# Side-chain replacements in a minibinder against a Bacteroidota sigma-70 subunit

The target was the RNA polymerase subunit sigma-70 from Bacteroidota, or possibly one domain of it. Its site was largely helical, with hydrophobic side chains bordered by acidic and basic ones.

Target sequence: MVGKEEKFKLLVEDNKGKLLRICRYYAPSIEDQKDMYQEILINIWKSLDSFRGESKIDTWIYRIAVNTSLGFAGKQYKRMKLNVDIETRNLSAILIEDKDDYKIKEDQLQQLQTELNQLNVIDKALIGLVLEDISTKEIADIIGITEPNVRVKIHRIKETLRTKMKGGQHE

Starting 68-residue minibinder: SREERREEFRIAARRLLRFFFGDEITEEQREEFDEKIERFIDRFLDAGIGILRGVLIVIFLFQYKLSQ

Backbone model:
Amino acid sequence: MVGKEEKFKLLVEDNKGKLLRICRYYAPSIEDQKDMYQEILINIWKSLDSFRGESKIDTWIYRIAVNTSLGFAGKQYKRMKLNVDIETRNLSAILIEDKDDYKIKEDQLQQLQTELNQLNVIDKALIGLVLEDISTKEIADIIGITEPNVRVKIHRIKETLRTKMKGGQHE
Amino acid sequence: SREERREEFRIAARRLLRFFFGDEITEEQREEFDEKIERFIDRFLDAGIGILRGVLIVIFLFQYKLSQ
């Protein structure tokens, strides 16, 4: 009979790359990634006794990792305010050499920053899971919303970005 | 490693491009997108911009140019 410690160790070893990749999606610094990873491990350990095999082990791991990562970002957001400000200040500088190629105005860059900052917790989870090539049905299971709701949220995210590209500010 | 981080950006970029555009772009446009990603990867890594935000910025720039 495999004990809890051995089961945990094997599970973490088998999924370490996946877990670290999720941390890199959501945490801005290496230090935050390490802290987030440790929090994920704690939550896997806490949840291991309650896992009854009612879902695929991969879905269960993604649910814990994504929910932990988004909860971590929310709880640490006050302390991470500087990181958000740095990304905001740097966008114009990062793109300064490319503005002529794209003919992008400063107010369009400000609008992009605003839209990126307004993505809520569920939207970020959706996009992060898309980066893992996970189906809309499985995303729904992981996040705990309906598959039609996932499709609606995906459509809304796409339309927000496409509106800016179609010149929805012509007027 | 740094090269592993670059590869993660490339993979994320291709997946999000497919997610947002699917069949709407040509192979030539996809190659142009890949070149843009290469131009920005090191800048984003140096600035501490996460993969998700960085790729979304490039997708915005790319889609904006397509609409012109």

Binder helix 1 lay against target Val130, Leu131 and Lys158, helix 2 ran along Ile94, Asp98 and Tyr102, and helix 3 covered Leu112, Leu116 and Met165. All structures and effects were computed rather than measured, with each effect judged from a predicted interface. Each variant was made from, and compared with, the incumbent, the best design up to that point.

## 1. L52R

L52R, in helix 3, was predicted to weaken binding. Binder Leu52 had rested against target Ile127, whereas the arginine variant could not be placed reliably. A charge was probably unwelcome on this hydrophobic surface, and the starting design remained the incumbent.

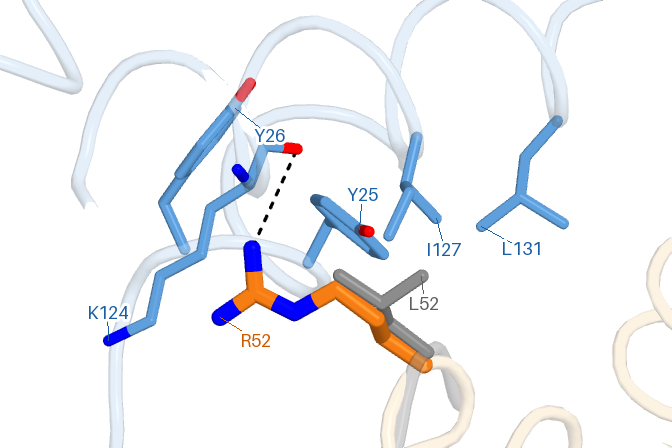
L52R is shown with the old side chain in gray, the new in orange, and target Tyr25, Tyr26, Lys124, Ile127 and Leu131 in blue. The close-ups each come from a single predicted structure, whose polar contacts are dashed; the text goes by what most predictions agree on, which may be fewer bonds.

## 2. G50T and Q63L

Together, G50T and Q63L were predicted to stabilize the complex greatly. In the loop before helix 3, binder Gly50 had lacked a steady partner, but threonine hydrogen-bonded to the backbone of target Tyr25 and lay against Tyr26, Ala27 and Pro28. In helix 3, Gln63 had met target Arg162, while leucine only grazed Leu161. The loop contacts offered the likelier explanation, although neither replacement was tested alone. Both were carried forward.

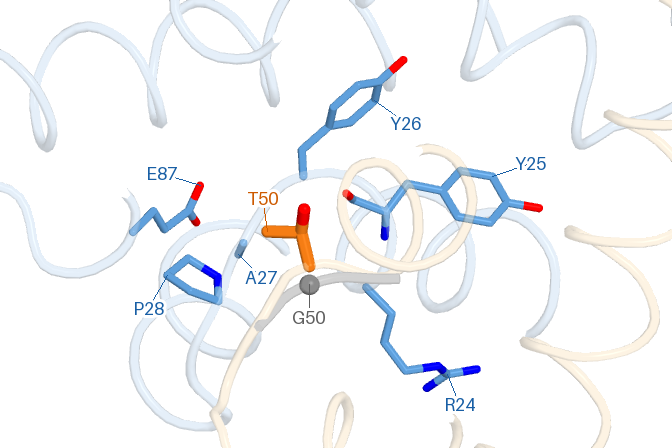
G50T is shown beside target Tyr25, Tyr26, Ala27 and Pro28.

## 3. F19A

Predicted affinity decreased sharply with F19A, in helix 1. The binder's ring had covered target Val130, Thr136 and Ile154, and without it no dependable arrangement emerged. This incumbent apparently relied on that nonpolar contact, and it kept Phe19.

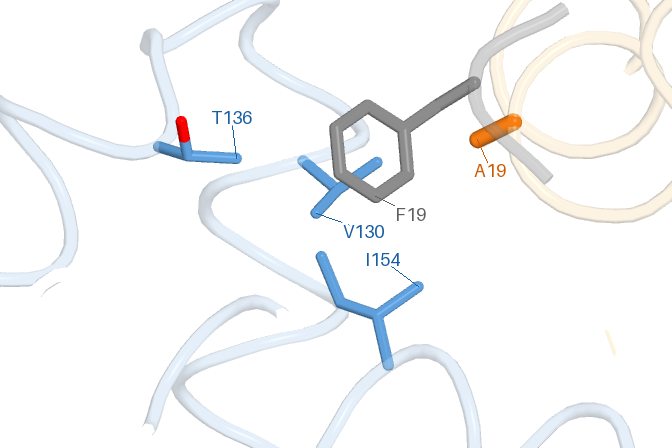
F19A is shown beside target Val130, Thr136 and Ile154.

## 4. R43N and T50W

The pair R43N and T50W was predicted to destabilize the complex severely and was discarded. Binder Arg43, in helix 2, had formed a salt bridge with target Asp98 and a hydrogen bond to the Ile94 backbone, while Thr50 had fitted against target residues 25 to 28. Asparagine may have been too short, or tryptophan too bulky, but the modelled complex was too uncertain to tell.

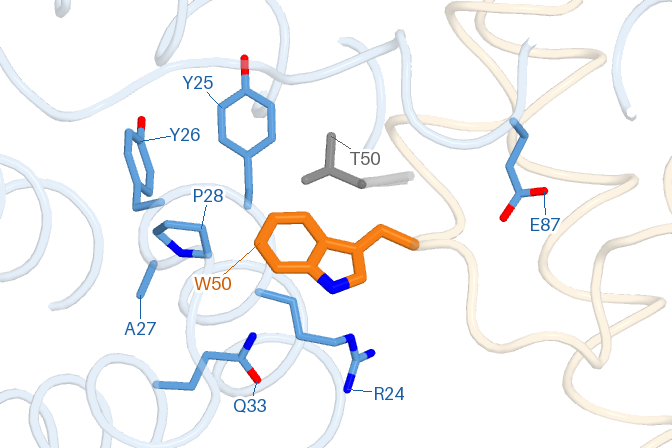
T50W is shown with target Tyr25, Tyr26, Ala27 and Pro28.

## 5. E3R and Y64F

E3R and Y64F left predicted affinity essentially unchanged, and neither was kept. Binder position 3, in helix 1, had no steady partner with either charge. In helix 3, phenylalanine lost the hydrogen bonds of Tyr64 to target Gln108 and the Lys103 backbone but still met Ile104 and Met165, suggesting that the ring mattered more than its hydroxyl.

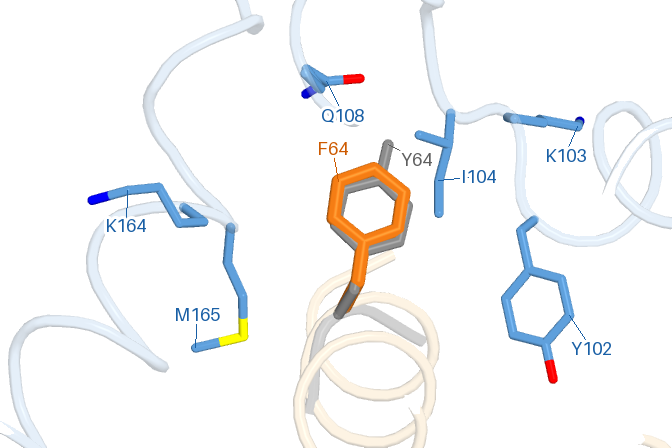
Y64F is shown among target Lys103, Ile104, Gln108 and Met165.

## 6. K36I

K36I, in helix 2, was predicted to strengthen binding and entered the incumbent. Lysine had leaned on target Tyr102, which isoleucine scarcely reached, and binder Lys65 lost its polar contacts with target Asp101. The contacts therefore did not explain the gain.

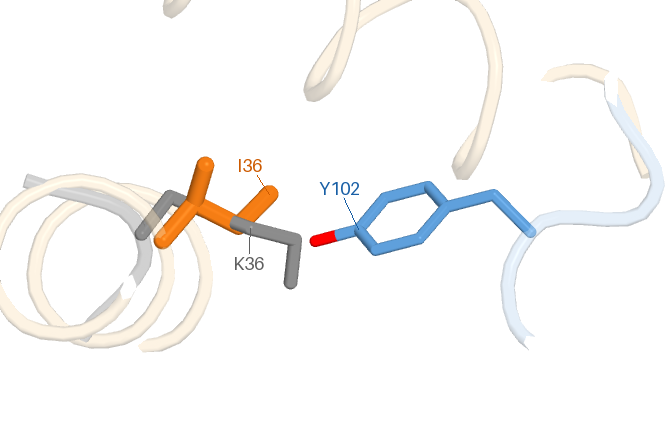
K36I is shown next to target Tyr102.

## 7. I49M and L66P

With I49M and L66P, predicted affinity decreased greatly, so the incumbent stood. Binder Ile49, in the loop, had sat against target Ile94, which methionine merely brushed. Position 66 had no steady target contact before or after, but proline may have distorted the end of helix 3. Binder Arg39 also exchanged salt bridges with target Asp98 and Asp101 for one with Asp100. Either replacement could have been responsible.

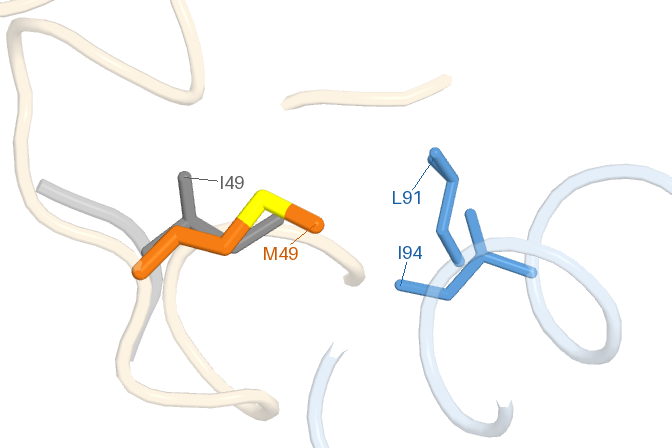
I49M is shown beside target Leu91 and Ile94.

## 8. F60Y

F60Y, in helix 3, was predicted to leave binding much as it was and was not adopted. Tyrosine preserved the ring's contacts with target Leu112 and Met165 and added Ile104, while binder Tyr64 lost its hydrogen bond to target Gln108. Either aromatic residue seemed adequate.

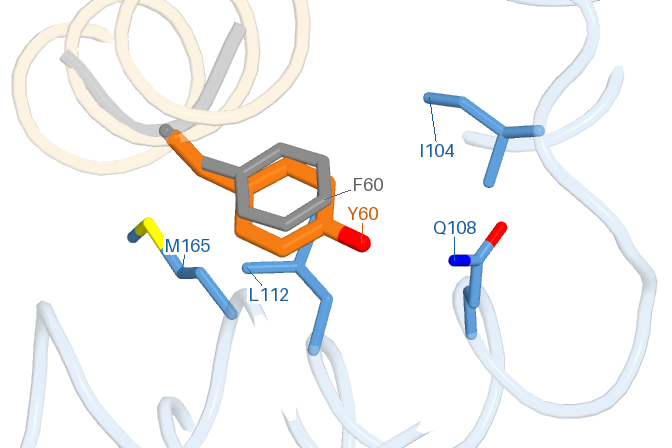
F60Y is shown among target Ile104, Gln108, Leu112 and Met165.

## 9. F40L and T50M

Combining F40L with T50M was predicted to weaken binding, and both were dropped. Binder Phe40, in helix 2, had spanned target Leu95, Asp98 and Tyr102, whereas leucine reached only Leu95. Met50 retained the loop's contacts with target Tyr26, Ala27 and Pro28. This pointed to the missing ring, without isolating it as the cause.

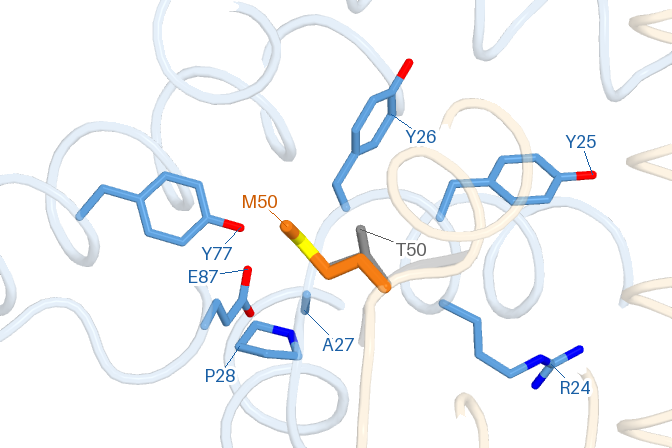
T50M is shown beside target Tyr26, Ala27 and Pro28.

## 10. R15L

The helix 1 replacement R15L was predicted to destabilize the complex and was set aside. Leucine still touched target Leu131 and Asp133 but lost arginine's hydrogen bond to the Leu131 backbone. That bond, and perhaps a positive charge near Asp133, seemed worth more than leucine's added contact with target Val130.

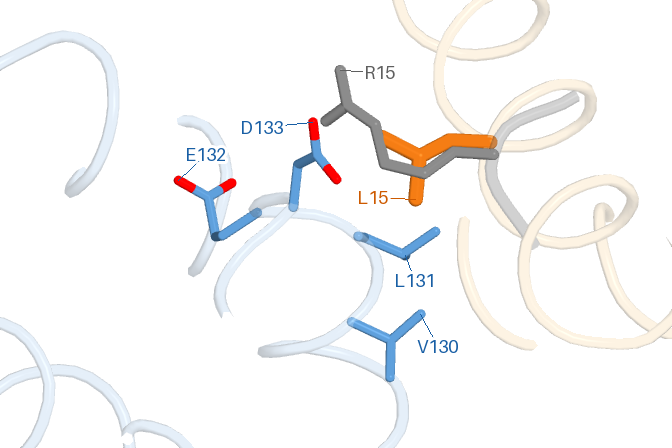
R15L is shown with target Val130, Leu131, Glu132 and Asp133.

## 11. E24G

Predicted affinity held steady with E24G, in the loop after helix 1, and the incumbent was retained. Glycine gave up salt bridges to target Lys158 and Arg162, while binder Arg18 gained one with target Asp133. The changes may have offset each other, or competition from water may have made these ion pairs worth little.

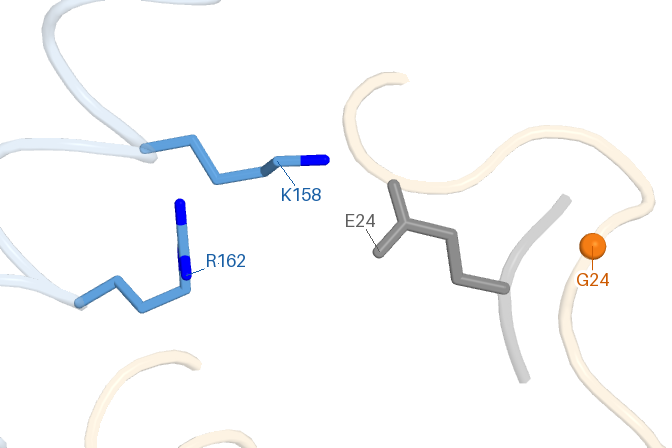
E24G is shown near target Lys158 and Arg162.

## 12. E24L and F40E

E24L with F40E was predicted to weaken binding greatly and was rejected. Binder Leu24 lost the same salt bridges that glycine had shed without penalty. Glu40, however, removed the ring from target Leu95 and Tyr102 and set a negative charge beside Asp98. Lost packing and repulsion there were the more plausible causes, though F40E was not tested alone.

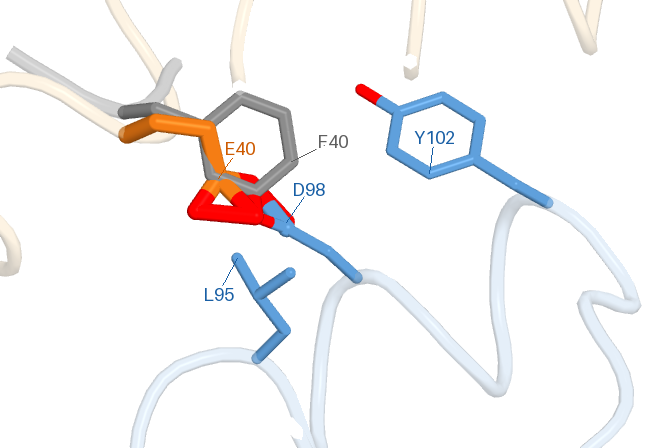
F40E is shown beside target Leu95, Asp98 and Tyr102.

## 13. L56F

Predicted affinity decreased with L56F, in helix 3, so leucine stayed. Leucine had contacted target Leu116, and phenylalanine additionally reached Ile127, Ile157 and Leu161. The wider contact did not account for the loss, although the rigid ring may have crowded the interface.

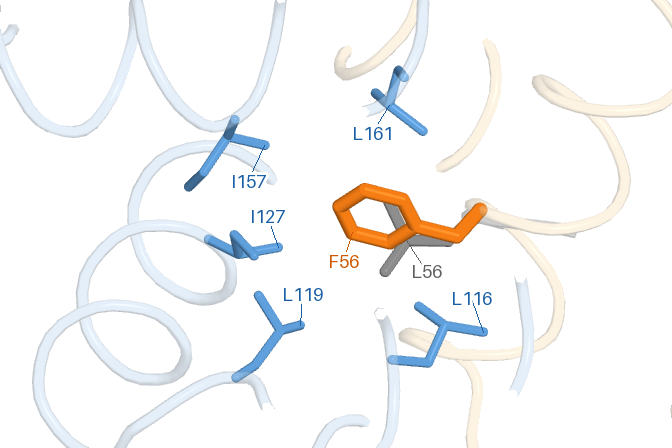
L56F is shown among target Leu116, Ile127, Ile157 and Leu161.

## 14. F20L

F20L, in helix 1, was predicted to stabilize the complex and was carried forward. Leucine kept the packing and backbone hydrogen bond with target Lys158 but withdrew from Ile154 and Ile157. Elsewhere, binder Glu8 reached target Arg21, and binder Arg43 paired with target Glu97. The smaller side chain may have let the helices settle more comfortably.

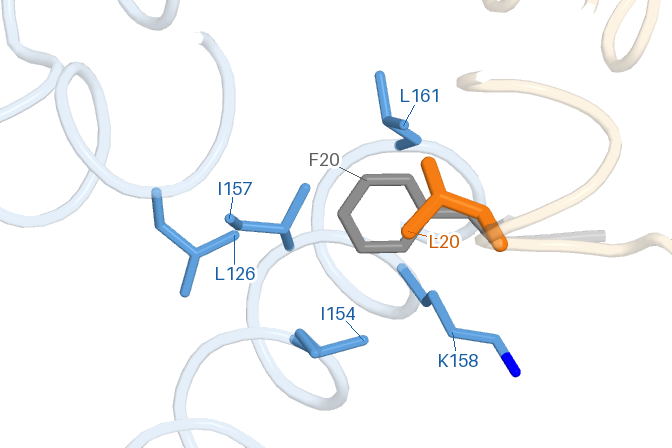
F20L is shown beside target Ile154, Ile157 and Lys158.

## 15. F19A

On this incumbent, F19A made no appreciable difference to predicted affinity and was not kept. Alanine lost the ring's contact with target Thr136 and only skimmed Val130 and Ile154. Since variant 3, where the same replacement was very costly, the binder had acquired Ile36 and Leu20. The adjacent Leu20 was the likelier reason that the ring had become dispensable.

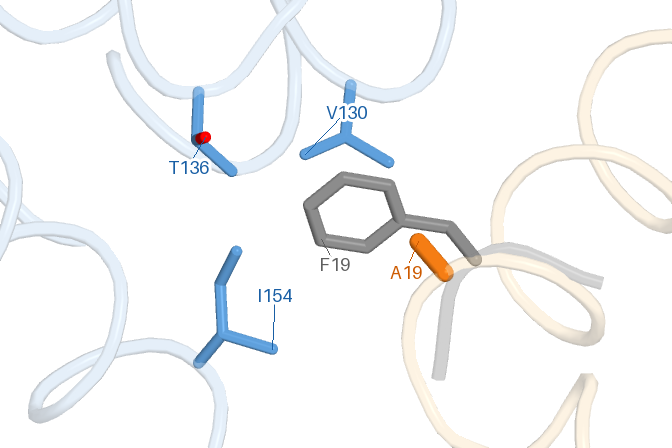
F19A is shown with target Val130, Thr136 and Ile154.

## 16. L20F and L63M

Binding was predicted to weaken with L20F and L63M, leaving the incumbent in place. Binder Phe20 regained target Ile154 and Ile157, while Met63 found no steady partner where leucine had met target Leu161 and Met165. Reversing the favorable F20L could have explained the loss, so methionine's own effect was unresolved.

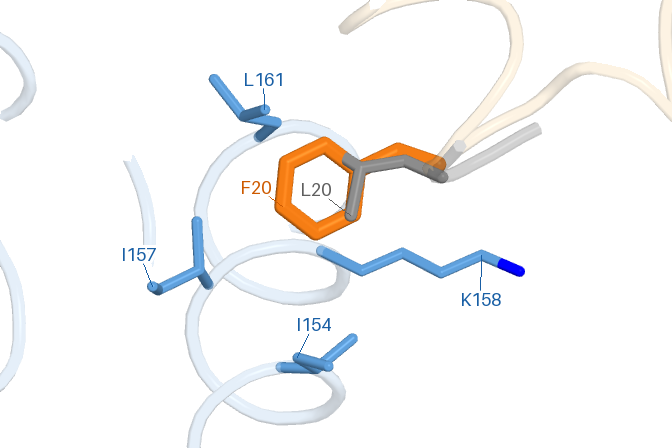
L20F is shown among target Ile154, Ile157, Lys158 and Leu161.

## 17. F19A and L63M

Predicted affinity increased with F19A and L63M, and both were adopted. Binder Ala19 again made only glancing contact with target Val130 and Ile154, while Met63 kept target Met165 and traded Leu161 for Arg162. Because F19A alone had been neutral on this incumbent, methionine appeared to supply the gain, at least alongside Ala19. Its flexible chain may have suited the aliphatic part of Arg162.

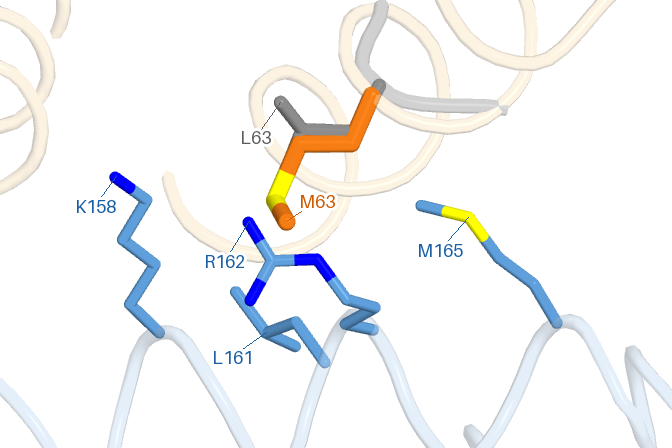
L63M is shown beside target Leu161, Arg162 and Met165.

## The resulting design and the target's preferences

Variant 17 was the best overall. It differed from the start by F19A, F20L, K36I, G50T and Q63M, and was predicted to bind far more strongly, through a confidently modelled interface.

Final sequence: SREERREEFRIAARRLLRALFGDEITEEQREEFDEIIERFIDRFLDAGITILRGVLIVIFLFMYKLSQ

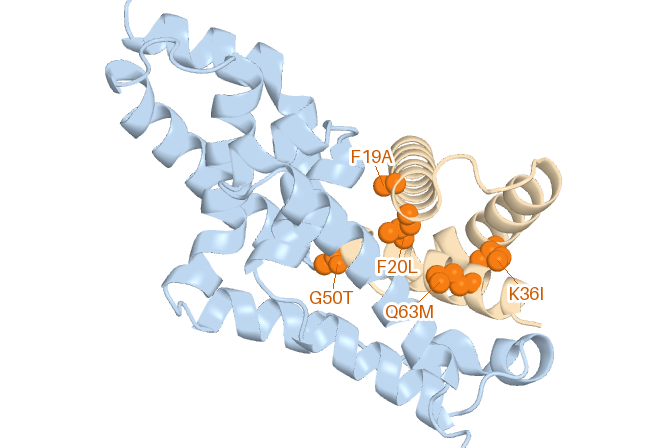
The whole final complex is shown with the target in pale blue, the binder in pale orange, and side chains that differ from the start as orange spheres.

The predictions favored a hydrophobic face with side chains of suitable size: binder Leu52 on target Ile127, Leu56 on Leu116, and Phe40 across Leu95 and Tyr102. Near target Met165, either phenylalanine or tyrosine served at binder positions 60 and 64. The best designs also kept Ile49 on target Ile94 and a compact threonine at position 50 against target residues 26 to 28. Binder Arg15 and Arg43 supplied hydrogen bonds to the target backbone beside acidic residues.

Along the target helix bearing Lys158, the predictions favored leucine over phenylalanine at binder position 20, with methionine at 63 when alanine occupied 19. Removing the Phe19 ring was tolerated only in the background containing Leu20 and Ile36. They disfavored arginine at binder position 52, phenylalanine at 56 and leucine at 15. On the weaker evidence of paired replacements, they also argued against leucine or glutamate at 40, asparagine at 43, methionine at 49, tryptophan at 50 and proline at 66.